# Fitting a helical minibinder to a thioredoxin surface

A phenylalanine in a loop, with a leucine and a valine just before it and a short helix nearby, is the most distinctive residue of this site. The target is a thioredoxin from a Spirochaetaceae bacterium, and the design is a 70-residue helical minibinder. Every structure and every effect on binding described here is calculated, with no measurement behind it.

Target sequence: MTSVQSVQDMENVVLSNTWVCIFFTRSNCAASAADLPRVRRMLNKFSDMVGCIFNIDDEPAAAGRYLVFDTPAVIVYFNGKPVIRQTGGVTPNEIYNALQQMHQQQDLS

Starting binder: SEEERLKRALKLAKKFVKVALNKGDYEGIELVIEYFEKRLEKADSKESKKLLRKYLKEFRKFKKEAKKRR

In silico complex, binder last:
Amino acid sequence: MTSVQSVQDMENVVLSNTWVCIFFTRSNCAASAADLPRVRRMLNKFSDMVGCIFNIDDEPAAAGRYLVFDTPAVIVYFNGKPVIRQTGGVTPNEIYNALQQMHQQQDLS
Amino acid sequence: SEEERLKRALKLAKKFVKVALNKGDYEGIELVIEYFEKRLEKADSKESKKLLRKYLKEFRKFKKEAKKRR
């Protein structure tokens, strides 16, 4: 997973990759520190997933851009469109199950 | 606590609203107001409701000021 420090760089990542997961954190957020490794392990099960870490304290304008005011939070994008959103807490198992189902539905060929 | 987490969320939202005001981003301020109005509807304690109402008043003032800066 790669740290991203600006909204512009994050938008470039979202638009340039098929699957993107953004993990939102803040400085001194114990819940985010505890949940980050769990999310990282979950994302490693998907070889086509680009994982990013965005600390909102680096650019507070991001809070309004993404409507993320509680951390930890996750937004997953598929082809630039948000398809999973959890704020004020994350549940890696639920995210995993949703991603697995979406990957099966894309398997049309 | 939930009140401490809510206060942190509202302080972060205020930082965004101040930046949005300086950029003339009226729509961004309106989205923040809508977000916290929904949280007020779901709030389950008098302390959380009071805190939400206090900050929503401030955000509405910033929205009005952003409209004047057009």
């Amino acid at each position: 997973m790669t740290s991203v420090q600006s909204v512009q760089d994050m938008e470039n990542v979202v638009l340039s990759n098929t699957w993107v997961c953004i993990f939102f954190t803040r400085s001194n957020c114990a819940a985010s520190a505890a949940d980050l490794p769990r999310v990282r392990r979950m994302l490693n099960k998907f070889s086509d997933m680009v994982g990013c870490i965005f600390n909102i304290d680096d650019e507070p304008a991001a809070a309004g851009r993404y409507l993320v005011f509680d951390t930890p939070a996750v937004i997953v994008y598929f082809n630039g469109k948000p398809v999973i959103r959890q704020t004020g807490g994350v549940t890696p198992n639920e995210i995993y199950n949703a991603l697995q189902q979406m990957h099966q539905q894309q398997d049309l060929s | 606590s939930e009140e401490e987490r809510l206060k942190r969320a509202l302080k972060l939202a205020k930082k965004f609203v101040k930046v949005a005001l300086n950029k003339g981003d009226y729509e961004g301020i309106e989205l923040v107001i809508e977000y916290f109005e929904k949280r007020l509807e779901k709030a389950d304690s008098k302390e959380s409701k009071k805190l939400l109402r206090k900050y929503l008043k401030e955000f509405r003032k910033f929205k009005k000021e952003a409209k004047k800066r057009r």

The starting binder has no reliably predicted placement on the target. Each round mutates the parent, meaning the best design so far, and is compared with it. Mutations always refer to the binder.

## Round 1: F16A

F16A, in helix 1, is predicted to boost binding greatly. The binder now settles into a defined position, with A16 lightly brushing target P60, A63 and G64. These residues belong to the target's short helix and have little side-chain bulk, so a partner can come close to the backbone. The phenyl ring probably blocks that approach, whereas a methyl group fits. This design becomes the parent.

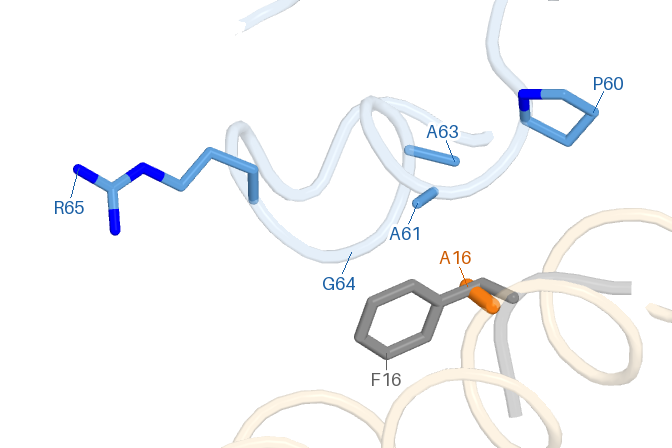
F16A near target P60, A61, A63, G64 and R65, with the old side chain in gray, the new one in orange and target residues in blue. These views use one predicted model apiece and draw its polar contacts as dashes; only those that persist from model to model count as bonds in the text.

## Round 2: L12V/A13L/V32I/Y35I

With L12V/A13L/V32I/Y35I, predicted affinity decreases sharply, and the binder no longer has a dependable placement. In the parent, all four positions lie against target F69, with 12 and 13 coming from helix 1 and 32 and 35 from helix 2. L12 also reaches target R26, I56, P60 and A63. Reshaping so many side chains around one ring plausibly spoils the fit, although no single mutation can be blamed. The parent stays.

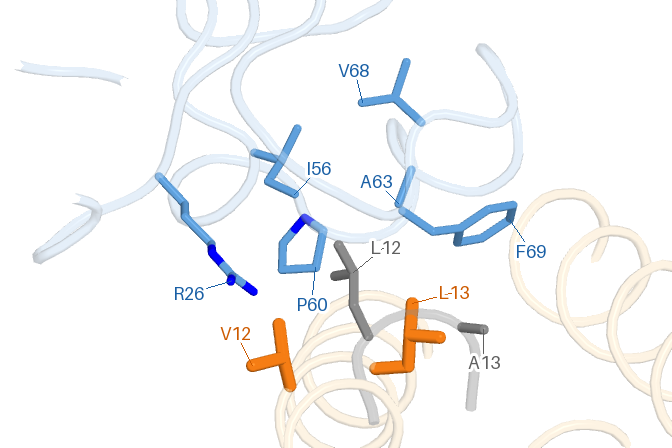
L12V and A13L with target R26, I56, P60, A63, V68 and F69.

## Round 3: L12A

L12A alone is strongly disfavored by the calculation, and again no reliable complex emerges. The leucine spans from target F69 across to I56, P60, A63 and R26, tying the loop and the helix into one contact patch. Alanine is presumably too short to cover this largely nonpolar surface. Trimming helps at position 16, but one helical turn away the binder appears to need bulk, so L12 remains.

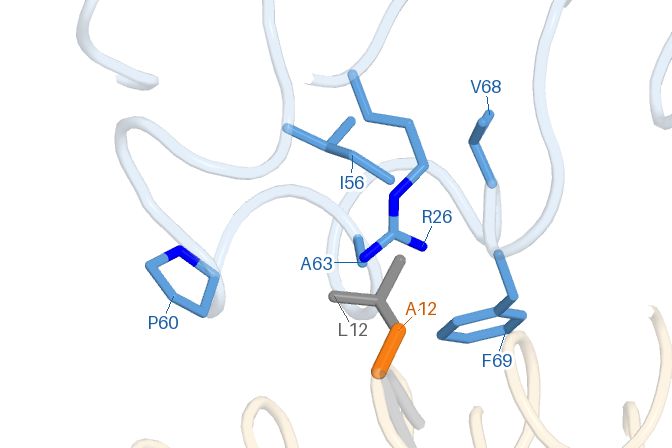
L12A with target R26, I56, P60, A63, V68 and F69.

## Round 4: F36M

Predicted binding is weaker with F36M, in helix 2. Methionine still rests against target F69, and binder K23 even gains a salt bridge to target E59. The likely difference is the quality of the packing: a rigid aromatic ring may suit F69 better than a flexible thioether chain does. The mutation is dropped.

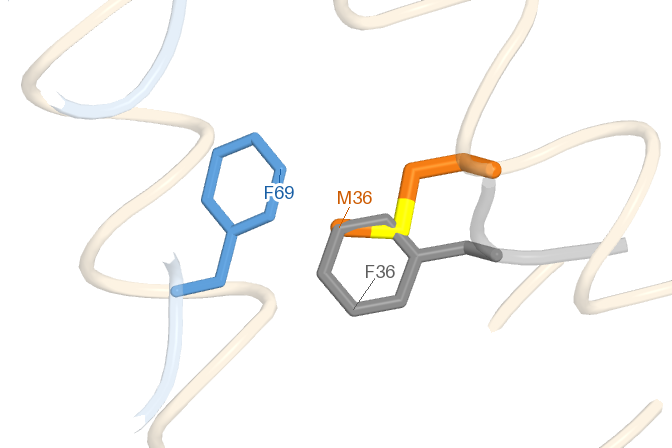
F36M beside target F69.

## Round 5: A20S/G28I

Predicted affinity increases with A20S/G28I. Neither original residue has a lasting contact with the target. Now S20 in helix 1 grazes target A61, while I28 in helix 2 lies against target G64 and R65. A target glycine leaves room for a partner's side chain, which isoleucine seems to use.

Two salt bridges also appear, from binder K23 to target E59 and from binder D25 to target R65, while binder V19 loosens its contact with A61. This round cannot divide the credit between the mutations, and both enter the parent.

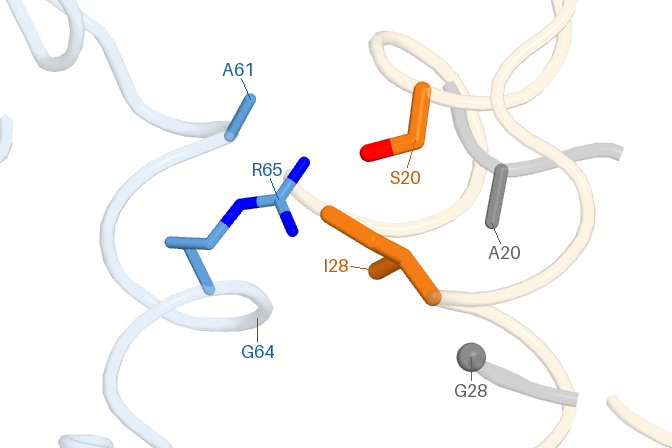
G28I and A20S with target A61, G64 and R65.

## Round 6: V19K/S20A/Y35F/L52I

The combination V19K/S20A/Y35F/L52I is predicted to diminish binding. K19 makes fuller contact with target A61 than valine does, but position 20 loses its light touch on that residue. F35 keeps target F69 and gives up the contact that tyrosine makes with target L67. Position 52, in helix 3, stays clear of the target. Either lost contact could matter, and the parent is unchanged.

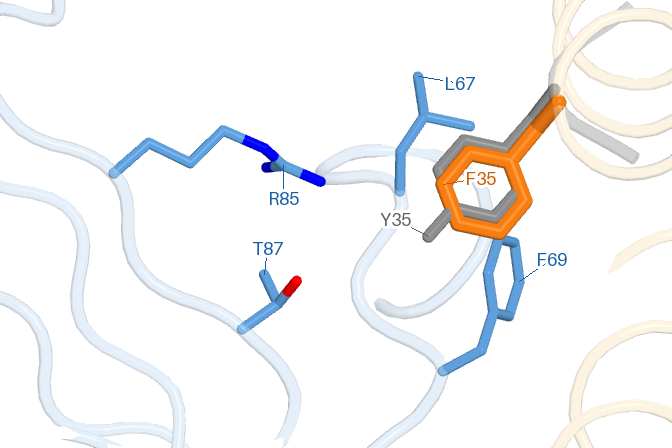
Y35F with target L67, F69, R85 and T87.

## Round 7: S20A

On its own, S20A gives weaker predicted binding. Position 20 no longer meets target A61, and although binder V19 moves onto it, binder K15 leaves target P60 and the salt bridge from binder D25 to target R65 disappears. Serine therefore contributes to the round 5 design, perhaps by subtly setting how this end of helix 1 sits. S20 is kept.

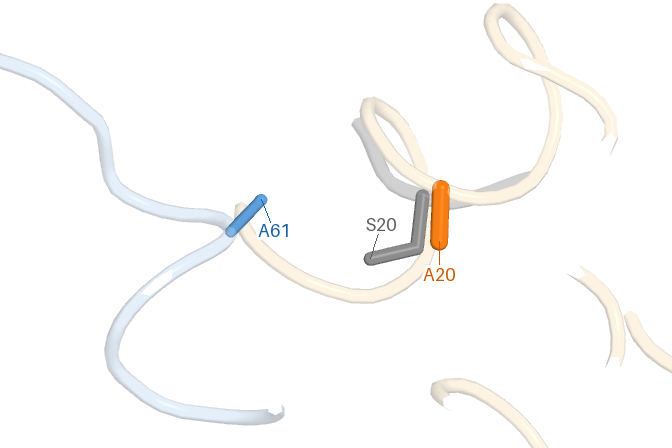
S20A beside target A61.

## Round 8: L12E/F36L

Predicted affinity falls steeply with L12E/F36L, leaving no trustworthy binding position. The parent's L12 covers target R26, I56, A63 and F69, and its F36 also meets F69. Glutamate might look like a partner for R26, but it would put a charge against otherwise nonpolar residues. That is a plausible cause, though the simultaneous loss of the ring at 36 prevents a firm assignment. Neither mutation is retained.

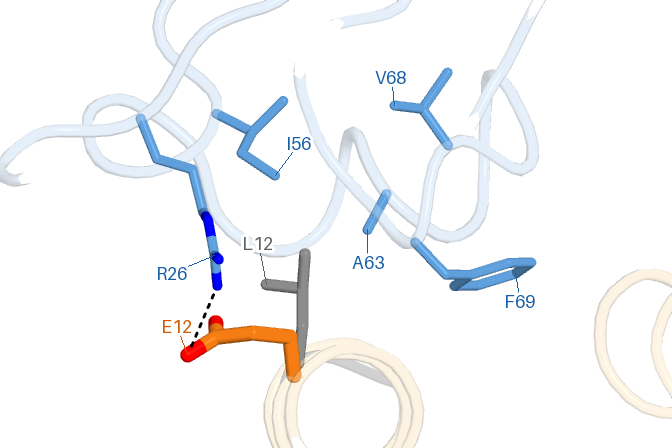
L12E with target R26, I56, A63, V68 and F69.

## Round 9: A16Q

The calculation heavily disfavors A16Q and can no longer place the binder with confidence. A16 sits in light contact with target P60, A61, A63 and G64. Glutamine and the original phenylalanine differ in chemistry, yet both fare far worse than alanine, which points to size as the constraint. The parent keeps A16.

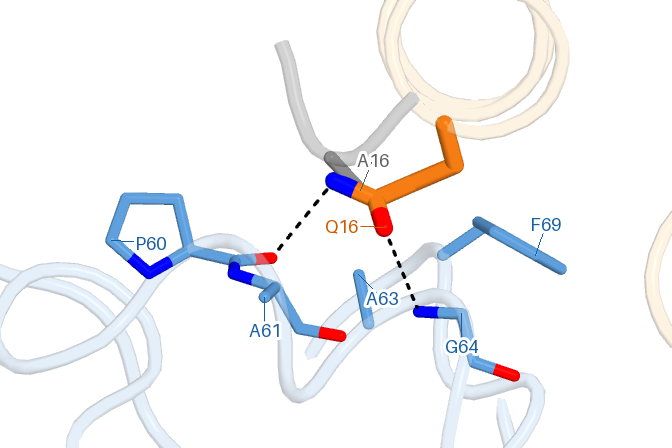
A16Q with target P60, A61, A63, G64 and F69.

## Round 10: F36A

F36A decreases predicted affinity. The complex still forms, but alanine does not reach target F69. Elsewhere, binder V19 meets target P60 and binder E27 pairs with target R65, while binder K15 comes near the like charge of target R26. Together with F36M, this suggests that the aromatic contact is useful, though the binder can dock without it. F36 stays.

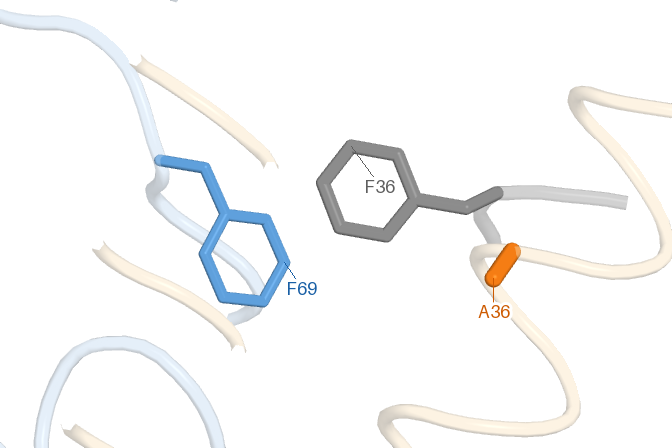
F36A beside target F69.

## Round 11: A13Q/D25E

A13Q/D25E is predicted to diminish binding severely, and the docking becomes uncertain. In the parent, A13 lies directly against target F69, and D25, in a binder loop, forms a salt bridge with target R65. Glutamate preserves the charge, so crowding of F69 by glutamine is the more natural suspect, but neither mutation is tested alone. Both are discarded.

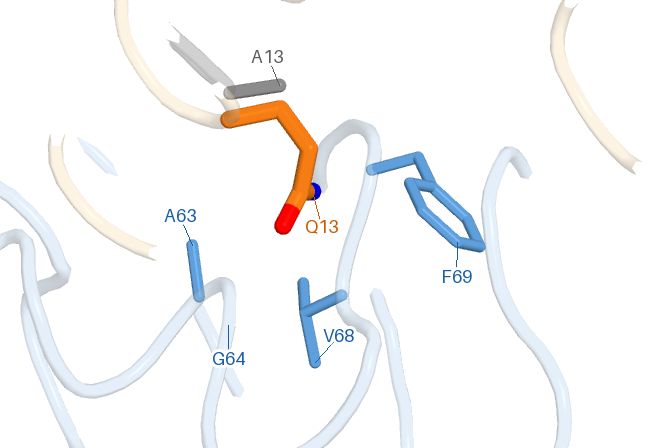
A13Q with target A63, G64, V68 and F69.

## Round 12: V19K/V32I/Y35L/D44A

Predicted binding is much weaker with V19K/V32I/Y35L/D44A. I32 presses on target F69, where valine only skims G64, L67 and F69. L35 holds F69 but loses target L67. Position 19 still just grazes target A61, and loop position 44 remains off the interface.

Helix 1 changes its contacts too. Binder L12 loses target R26 and I56, and K15 loses target P60. Binder A16 gains F69 and R5 hydrogen-bonds to the backbone of target T71, but R8 approaches the like-charged R26. The weakened L12 patch may explain much of the decline, though its cause among the four mutations is unresolved. The parent stands.

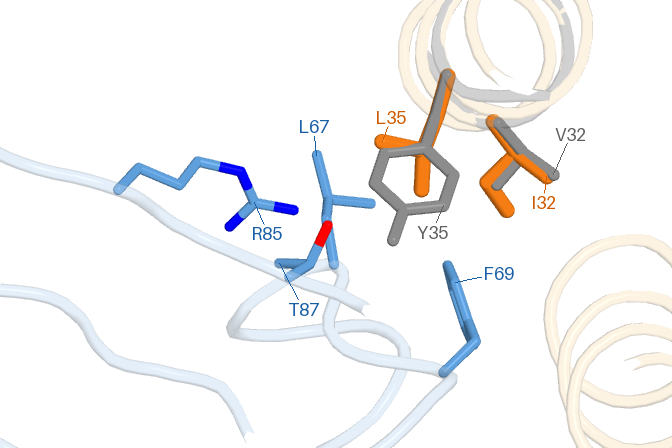
Y35L and V32I with target L67, F69, R85 and T87, the old binder overlaid on the new pose.

## Round 13: L31S/R39K

L31S/R39K, both in helix 2, is favored by the calculation. Position 31 only brushes target L67 before and after, while K39 gives up the salt bridge that arginine makes with target D70. The contacts do not explain the gain, but they show that this salt bridge is dispensable here. The pair is carried forward.

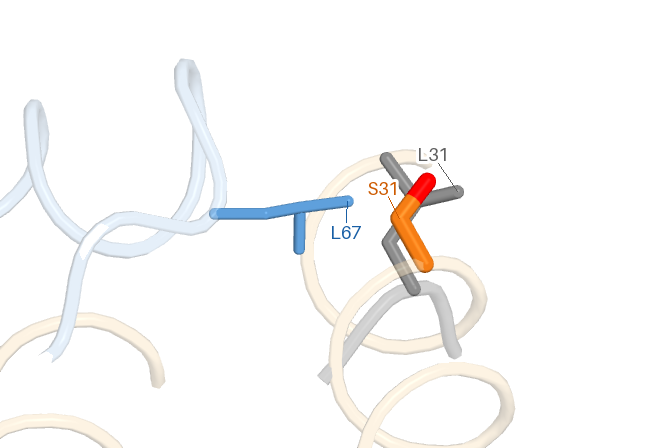
L31S beside target L67.

## Round 14: V19A/V32I/I33V/K39L

V19A/V32I/I33V/K39L increases predicted affinity. A19 nestles against target A61 more fully than valine does, and I32 adds target G64 to its contact with F69. Positions 33 and 39 make no persistent target contact, and binder K15 lets go of target P60.

A closer fit along the target helix is a reasonable reading, without credit to any one mutation. V32I also appears in the disfavored sets of rounds 2 and 12, a reminder that a group's result is no verdict on each member. All four mutations join the parent.

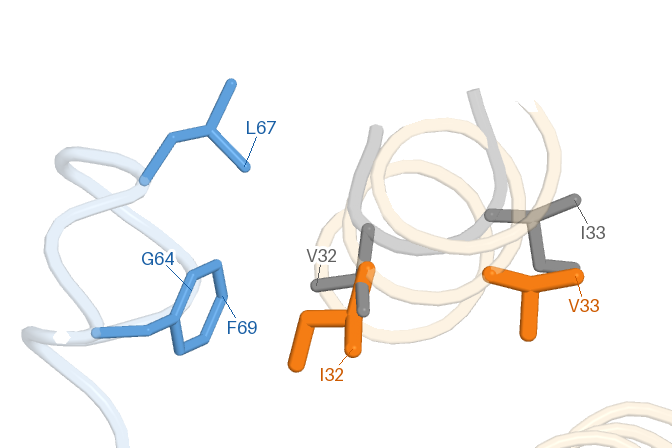
V32I and I33V with target G64, L67 and F69.

## Round 15: R8Y/I32H

R8Y/I32H is disfavored by the calculation. Position 8 in helix 1 trades a glancing contact with target R26 for one with P60. H32 hydrogen-bonds to the backbone of target G64 and meets L67, but leaves F69.

The binder shifts, bringing its A16 to target R65, its F36 to target L67 and its K23 into a salt bridge with target E11. Meanwhile, binder L12 loses target R26, I56 and A63. The new contacts apparently cannot repay the lost packing, and the parent is retained.

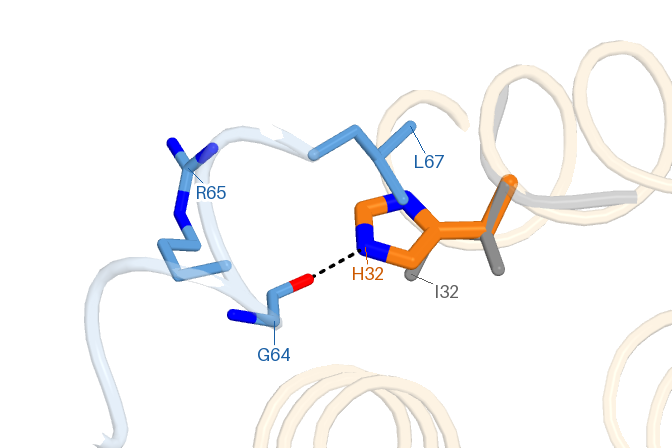
I32H with target G64, R65 and L67, the old binder overlaid on the new pose.

## Round 16: K14E/L21F

Predicted binding is essentially unchanged by K14E/L21F. Both positions are in helix 1 and neither engages the target before or after, which probably explains why a charge reversal and a larger side chain are tolerated. The parent is not replaced.

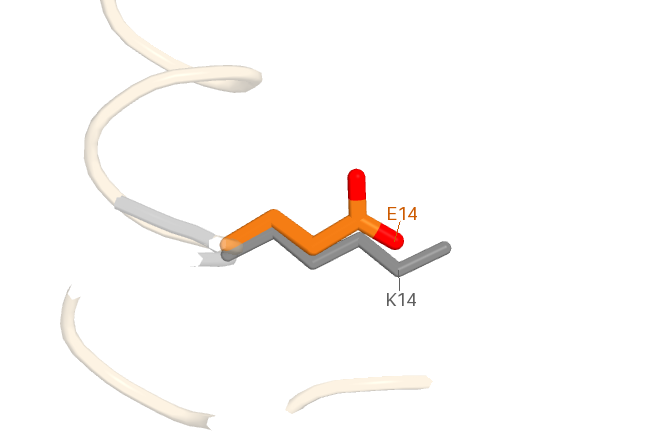
Close-up of K14E, with no target residue near enough to draw.

## Round 17: L21F/S48K

L21F/S48K leaves predicted affinity about where it is. Position 21 again stays off the target, as does position 48 in helix 3, so there is no interface contact to gain or lose. Neither mutation is adopted.

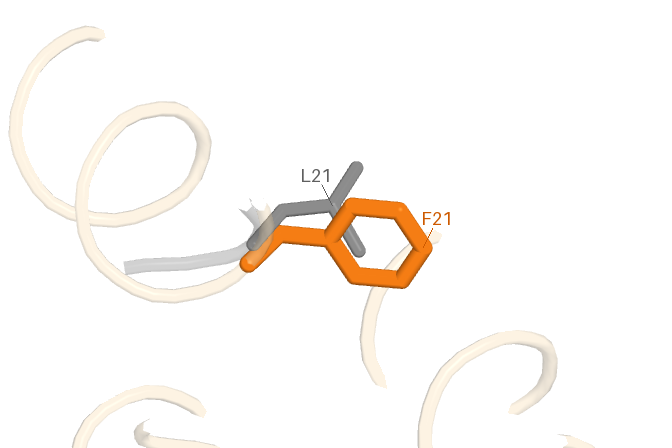
Close-up of L21F, with no target residue near enough to draw.

## What the predictions favor on this target

The best design comes from round 14 and carries F16A/V19A/A20S/G28I/L31S/V32I/I33V/R39L. Its predicted binding is far stronger than that of the start, and its interface is modelled with confidence.

Final binder: SEEERLKRALKLAKKAVKASLNKGDYEIIESIVEYFEKLLEKADSKESKKLLRKYLKEFRKFKKEAKKRR

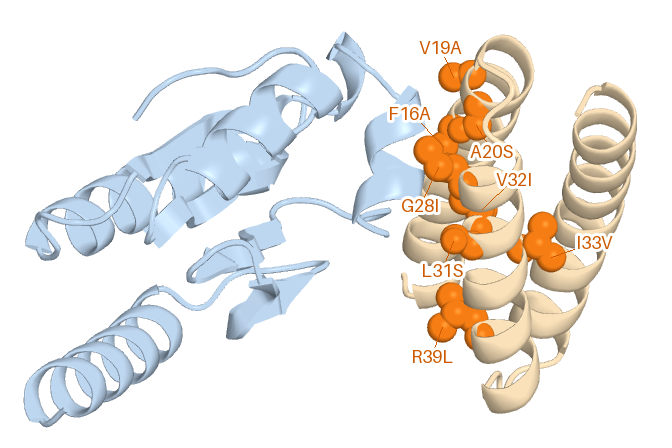
The final complex, with the target in pale blue, the binder in pale orange and side chains that differ from the start as orange spheres.

The predictions favor enclosing target F69 between two helices, using binder A9, L12 and A13 on one side and I32, Y35 and F36 on the other. Position 12 needs a sizeable hydrophobic residue, with leucine also covering target R26, I56 and A63. Phenylalanine beats methionine and alanine at 36. Alanine at 13 and tyrosine at 35, which also reaches target L67, look worth keeping, although they are only replaced in combinations.

Facing the target's short helix, the calculation prefers small residues: alanine at 16 above all, serine at 20 and, less certainly, alanine at 19. Isoleucines at 28 and 32 cover target G64, with I28 extending to R65. Around the edge, binder K23 pairs with target E59, and binder R5 pairs with target D70 and hydrogen-bonds to the backbone of G88.

The changes to avoid are bulk at 16, a shortened or probably a charged side chain at 12, and trading nonpolar packing at L12 or around target F69 for an extra salt bridge or hydrogen bond.